# Mutating an antibody against a three-helix bundle protein

The target is a three-helix bundle dimerization domain-containing protein from the Terrabacteria group.

Target sequence: MTAESTASNHVLMPSSDEIRRLEELPDRLAQRFPAISTWTITTIVHEVHHGFDGRPVREFVPLLVERVAARQLVSAVR

Starting antibody Fv, numbered sequentially along each chain: VH: QITLKESGPTLVKPTQTLTLTCTFSGFSLSTSSVLISWIRQPPGKALEWLASIQSDDRKFYNPSLKSRLTVTKDTSKNQVVLTMTNMDPVDTATYYCARTRLRAMAYWGQGTLVTVSS VL: DIQMTQSPSSLSTSVGDRVTITCRASQDISNFLAWYQQKPGKAPKLLIYDASSLQSGVASRFSGSGSGTDFTFTISSLQPEDVATYFCQQLYSNPLTFGQGTKLEIK

Predicted starting complex, target first:
């Protein structure tokens, strides 16, 4: 038995809402930044999201990811 | 250590369908926010991006080739598969898969030469 | 489609020389540009991303600069192992496109 396989006994509810909201972000951001490739937008969203891995409080992660990704995209077009 | 390797046929006849598999190790699509991209290079010519697939199954295709391309993944096998229909001699190229991160393609497979000939 | 035009198409110079290669995009691509090195029979190797950021494990003699449409790749002091073809790639808009490459040789 490994700690990794059983260490998450307290994680009984997968964050399906977090995943759903993250999957919506690239299309929403693409509407704001139509000149930027959708795969570049998707890559930025997922790299920003990766920076939140391991955070214990996750309720606002999708909002924070969107905000950080959007600021990166604004900077890129300036 | 991150590695990728392309596998599939090296000789294909005109009109046939090419199926290539990218097998990777050192990361998993279930735990990483990355894309796996397919790129080809005809002998002596420039690289051409073909398709990419995201960990969450979002897919991107080169518009000039989209009607001929399908990209899929099998996360449990650490594999991504490219299918390209109606092959022609002009499609002769070295085909690469690459892991895309930070708006660049940082890790590439060694490539596989696919020759399309009667 | 965004066309990437590199110059020169080939370059022959001496060990220790400063090498400069340019890449011009047919429209503004911000800093969404990467530089790659490719040796014969090998896969491309990423050197520079986001126009000027050095990829981990890449020698510091390699650098990139520019934004918008005009980009420059520099080798500060050419080494024998730098003989290769170099090319840029834009990642701003689909389809993602590559420059045709610059073949670098030593005299």
């Amino acid at each position: 038995m490994t700690a990794e396989s059983t260490a998450s006994n307290h994680v009984l509810m997968p964050s399906s809402d977090e995943i759903r909201r993250l999957e919506e972000l690239p299309d929403r951001l693409a509407q704001r930044f139509p000149a930027i490739s959708t795969w570049t937008i998707t890559t930025i969203v997922h790299e920003v999201h990766h920076g939140f891995d391991g955070r214990p409080v996750r309720e606002f992660v999708p909002l924070l990811v969107e905000r950080v990704a959007a600021r990166q995209l604004v900077s890129a077009v300036r | 250590q991150i590695t990728l390797k392309e596998s599939g046929p090296t000789l294909v006849k005109p009109t046939q369908t090419l199926t290539l598999t990218c097998t990777f190790s050192g990361f998993s699509l279930s735990t990483s926010s990355v894309l796996i991209s397919w790129i080809r290079q005809p002998p002596g010519k420039a690289l051409e991006w073909l398709a990419s697939i995201q960990s969450d199954d979002r897919k991107f295709y080169n518009p000039s080739l989209k009607s001929r391309l399908t990209v899929t993944k099998d996360t449990s096998k650490n594999q991504v598969v490219l299918t390209m229909t109606n092959m022609d001699p002009v499609d002769t190229a070295t085909y690469y898969c690459a892991r895309t991160r930070l708006r660049a393609m940082a890790y590439w497979g060694q490539g596989t030469l696919v020759t399309v000939s009667s | 489609d965004i066309q990437m035009t590199q110059s020169p198409s080939s370059l022959s110079t001496s060990v220790g020389d400063r090498v400069t290669i340019t890449c011009r995009a047919s429209q503004d691509i911000s800093n969404f540009l990467a530089w790659y090195q490719q040796k014969p029979g090998k896969a491309p190797k990423l050197l520079i991303y986001d126009a000027s950021s050095l990829q981990s494990g890449v020698a510091s003699r390699f650098s990139g600069s520019g934004s918008g449409t005009d980009f420059t790749f520099t080798i500060s002091s050419l080494q024998p192992e730098d003989v290769a073809t170099y090319f840029c790639q834009q990642l701003y808009s689909n389809p993602l496109t590559f420059g045709q490459g610059t073949k670098l040789e030593i005299k």

All structures and binding effects here are computed rather than measured, so they may be mistaken.

## Trial 1: heavy R58T + light F32A + light L91V

Problem: Heavy R58 touches target E23 and P26 and forms a salt bridge with D27. Light F32 and L91 cover target I36, W39, T40 and A76. What do smaller residues do?

Solution: Predicted affinity falls, and no reliable pose emerges. Losing charge pairing and hydrophobic surface probably hurts, though the effects cannot be separated.

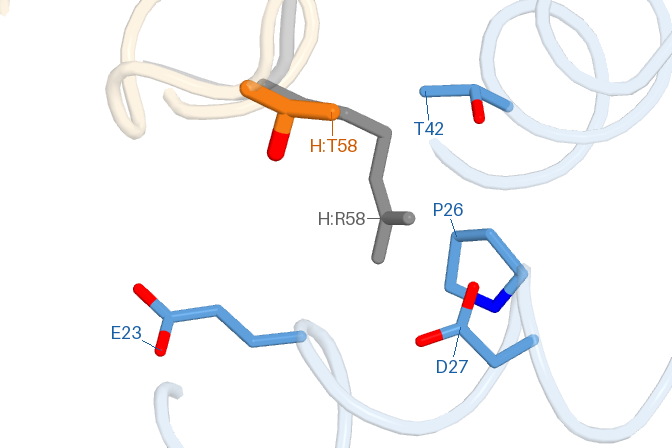
Heavy R58T overlaid near target E23, P26 and D27, with the old side chain gray, the new orange and target residues blue. Here and below, any dashes link polar atoms that lie close in one sampled model; the text counts only contacts that most of the models share.

## Trial 2: light S93P

Problem: Light S93 only grazes target A35 and S37. How does proline fare?

Solution: It lowers predicted affinity and leaves the pose uncertain. Proline may distort the backbone of neighboring light Y92, which hydrogen-bonds to target S37.

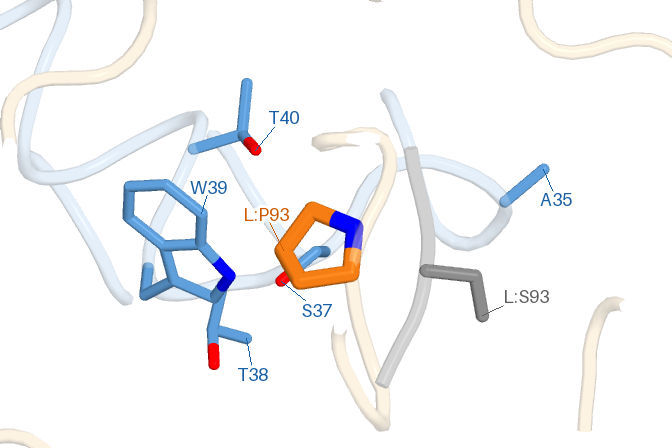
Light S93P overlaid near target A35 and S37.

## Trial 3: heavy F60R

Problem: Heavy F60 rests against target T38 and W39. What happens with arginine?

Solution: Predicted affinity falls. The new contacts are unclear, but a flexible, charged side chain probably suits the tryptophan less than the ring does.

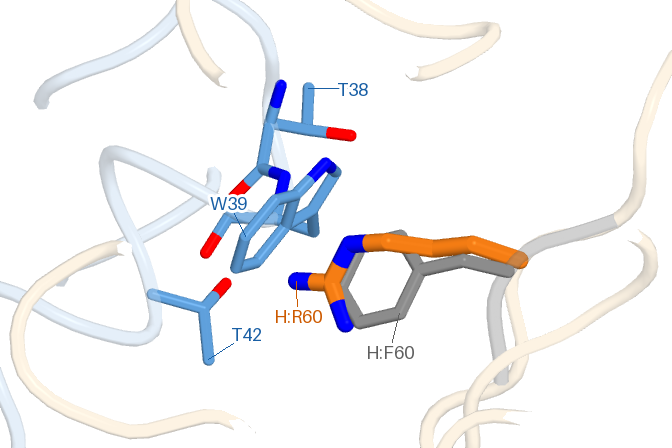
Heavy F60R overlaid near target T38 and W39.

## Trial 4: heavy S32F

Problem: Heavy S32 has no lasting target contact. What does phenylalanine do?

Solution: Predicted affinity rises sharply, making this the current lead. The ring meets target I19, L22, E23, V45, H46 and H49, while heavy S33 and R101 gain contacts with target H50. It likely buries a partly hydrophobic patch beyond serine's reach.

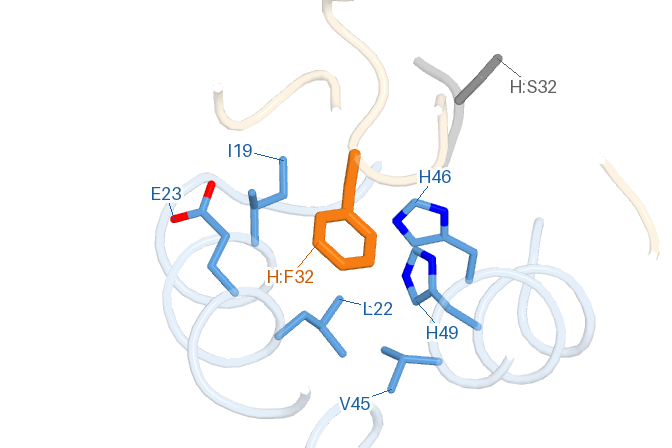
Heavy S32F overlaid near target I19, L22, H46 and H49.

## Trial 5: heavy S33G + heavy R103G + light Y92D

Problem: Heavy S33 touches target H46 and H50, heavy R103 target T43 and I44, and light Y92 target A35, I36 and S37. How do two glycines and an aspartate compare?

Solution: Predicted affinity falls steeply, with no dependable pose. Stripping away packing and placing a charge beside target I36 are plausible causes.

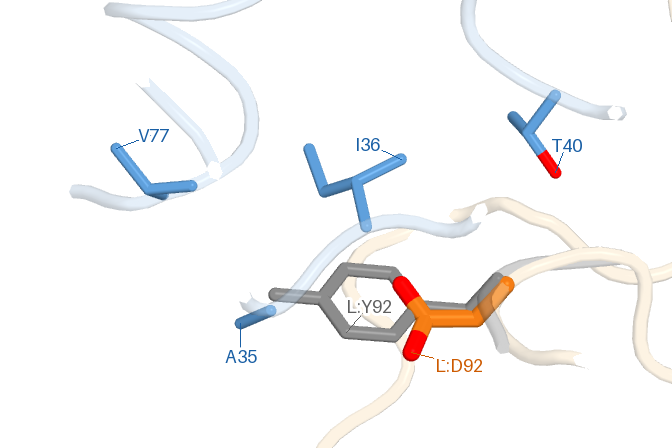
Light Y92D overlaid near target A35 and I36.

## Trial 6: heavy F32T + heavy R101S + heavy R103L

Problem: Heavy F32 covers the patch around target L22, heavy R101 pairs with target E47, and heavy R103 meets target T43 and I44. What follows from replacing them?

Solution: The result is a large fall in predicted affinity. The pose is unresolved, but the missing ring and salt bridge are likely contributors.

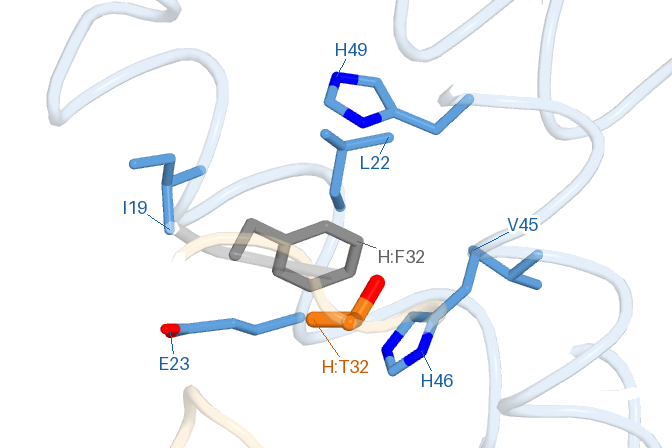
Heavy F32T overlaid near target I19, L22 and H49.

## Trial 7: light S93V

Problem: Light S93 brushes target A35 and S37. Does valine change anything?

Solution: Predicted affinity falls sharply. Valine makes the same faint contacts, while heavy S33 and R101 lose theirs with target H50. The local contacts do not explain this.

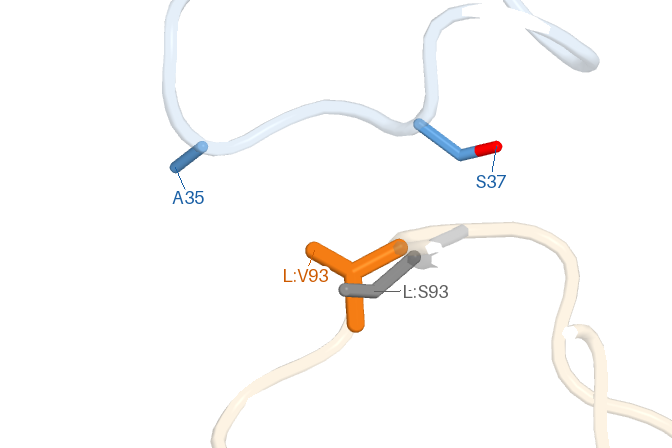
Light S93V beside target A35 and S37.

## Trial 8: heavy S33G + heavy L35H + heavy R103I

Problem: Heavy S33 contacts target H46 and H50, heavy L35 target W39, and heavy R103 target T43 and I44. How does this combination fare?

Solution: Predicted affinity rises, and all three mutations enter the current lead. Glycine keeps little contact, histidine meets target T42 and hydrogen-bonds to T43, and isoleucine still covers target T43 and I44. Heavy Q54 shifts from target H46 to T42. Isoleucine may suit its nonpolar neighbor better than arginine, but no mutation is tested alone.

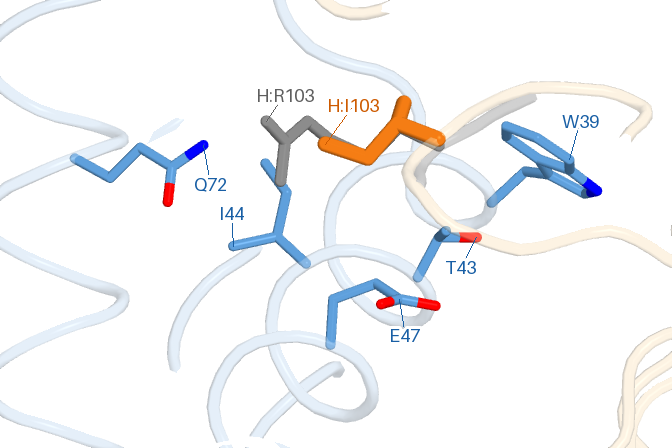
Heavy R103I beside target T43 and I44.

## Trial 9: heavy S52F + heavy Q54L + light Y92N

Problem: Heavy S52 hydrogen-bonds to target W39, heavy Q54 touches target T42, and light Y92 lies against target A35 and I36. What do these swaps bring?

Solution: Predicted affinity falls far, and the binder cannot be placed reliably. Losing serine's hydrogen bond and tyrosine's ring may both matter.

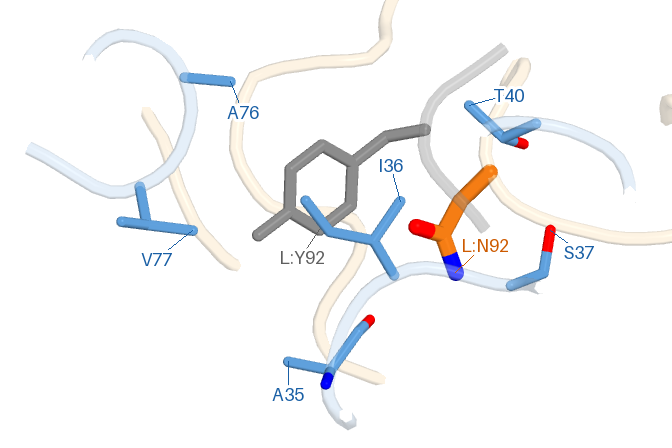
Light Y92N beside target A35, I36 and S37.

## Trial 10: heavy R58K + heavy I103T + light N94Q

Problem: Heavy R58 engages target E23, P26 and D27, heavy I103 target T43 and I44, and light N94 target S37. How do similarly sized residues compare?

Solution: They lower predicted affinity greatly. Lysine keeps only the salt bridge to target D27, threonine loses target I44, and glutamine retains target S37. The lost packing and arginine's missing bond to the target E23 backbone probably contribute.

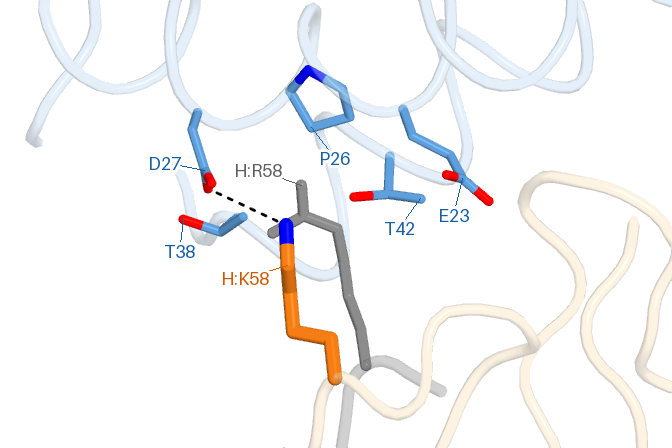
Heavy R58K beside target E23, P26 and D27.

## Trial 11: light N94Y

Problem: Light N94 touches and hydrogen-bonds to target S37. What does tyrosine do?

Solution: Predicted affinity falls steeply, without a trustworthy pose. The ring may be too bulky for this polar spot.

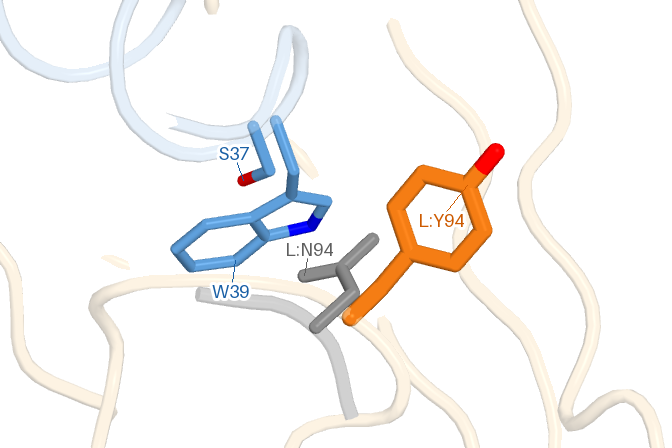
Light N94Y beside target S37 and W39.

## Trial 12: heavy T31A + heavy H35L + heavy T100V

Problem: Heavy T31 has no consistent contact, heavy H35 meets target T42 and T43, and heavy T100 touches target W39. What if all three become nonpolar?

Solution: Predicted affinity rises, and this becomes the current lead. Alanine stays clear of the target, while valine and the restored leucine both press against target W39. Nonpolar surroundings for that ring may outweigh the lost hydrogen bond to target T43, though individual contributions are unknown.

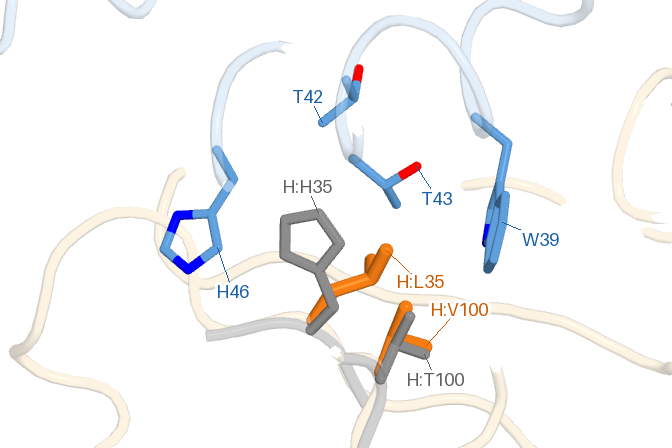
Heavy H35L + heavy T100V beside target W39, T42 and T43.

## Trial 13: heavy S52A + heavy L102F + light S30G

Problem: Heavy S52 hydrogen-bonds to target W39, the heavy L102 backbone bonds to target E47, and light S30 touches target A76. Which way does the prediction move?

Solution: Predicted affinity falls sharply. Phenylalanine keeps the backbone bond, but alanine and glycine scarcely reach the target, and light Y92 loses its bond to target T40. The missing hydrogen bonds are a plausible cause.

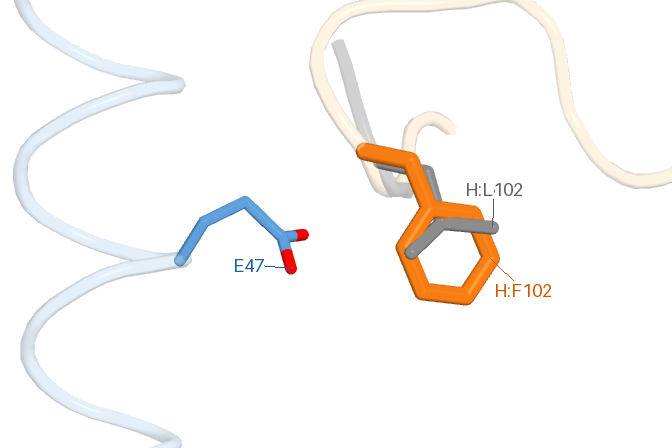
Heavy L102F beside target E47.

## Trial 14: heavy S37I

Problem: Heavy S37 just reaches target W39. How does isoleucine fare?

Solution: A large fall in predicted affinity follows. Isoleucine now sits against target W39, but heavy M105 loses that contact, suggesting crowding in an already filled pocket.

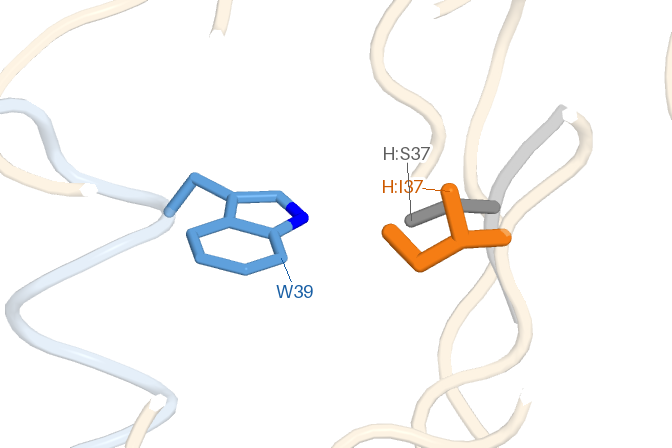
Heavy S37I beside target W39.

## Trial 15: heavy R58K + heavy L102K + light S30V

Problem: Heavy R58 contacts target E23, P26 and D27, heavy L102 target E47, and light S30 target A76. What do two lysines and a valine do?

Solution: Predicted affinity falls. The contacts with target E47 and A76 persist, but heavy K58 only skims target P26 and D27. Lysine again seems unable to match arginine's reach and hydrogen bonding, though it is never tested alone.

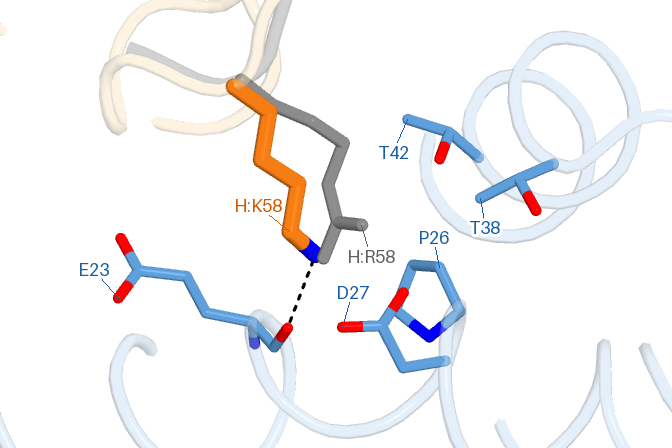
Heavy R58K near target E23, P26 and D27.

## Trial 16: heavy S52F + heavy D56G + light Y92V

Problem: Heavy S52 bonds to target W39, heavy D56 sits against the like-charged target E23, and light Y92 covers target A35 and I36. What is the net effect?

Solution: Predicted affinity falls steeply. Phenylalanine meets target W39 while heavy L35 and M105 lose it, glycine hardly reaches target E23, and valine loses target A35. Disturbed packing likely outweighs any relief of charge repulsion.

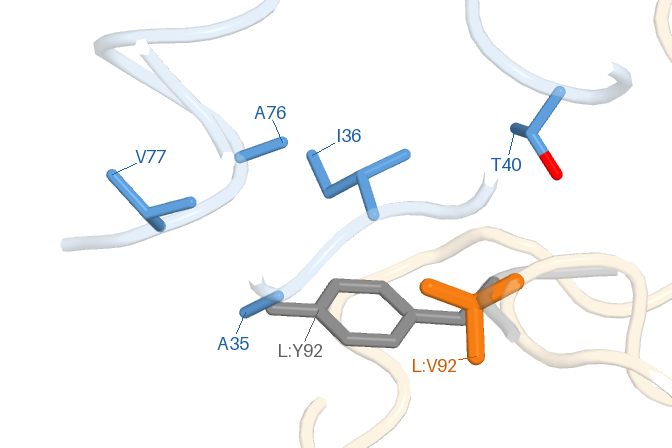
Light Y92V beside target A35 and I36.

## What does this target want from a binder?

The best design comes from trial 12, with predicted affinity far above the start. It carries heavy T31A + S32F + S33G + T100V + R103I and an unchanged light chain.

Final sequence: VH: QITLKESGPTLVKPTQTLTLTCTFSGFSLSAFGVLISWIRQPPGKALEWLASIQSDDRKFYNPSLKSRLTVTKDTSKNQVVLTMTNMDPVDTATYYCARVRLIAMAYWGQGTLVTVSS VL: DIQMTQSPSSLSTSVGDRVTITCRASQDISNFLAWYQQKPGKAPKLLIYDASSLQSGVASRFSGSGSGTDFTFTISSLQPEDVATYFCQQLYSNPLTFGQGTKLEIK

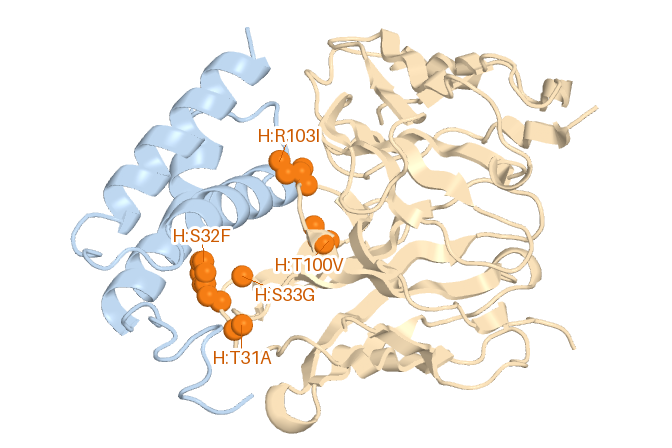
The final complex, with the target pale blue, the binder pale orange and side chains that differ from the start as orange spheres.

The predictions favor an aromatic ring at heavy 32, against target I19, L22 and H49, the only gain traced to a single mutation. They also favor a nonpolar pocket for target W39, built from heavy L35, F60, V100 and M105 and light L91 and L96, with heavy S52 supplying a hydrogen bond.

Around that core, the preferred residues are arginine at heavy 58 and 101 for target D27 and E47, isoleucine at heavy 103 for target T43 and I44, and aromatics at light 32 and 92 for target A76 and I36.

The predictions argue against extra bulk at heavy 37 or light 94, arginine at heavy 60, and proline or valine at light 93. Replacing heavy S52, heavy R58 or light Y92 also looks costly, although that evidence comes only from combined mutations.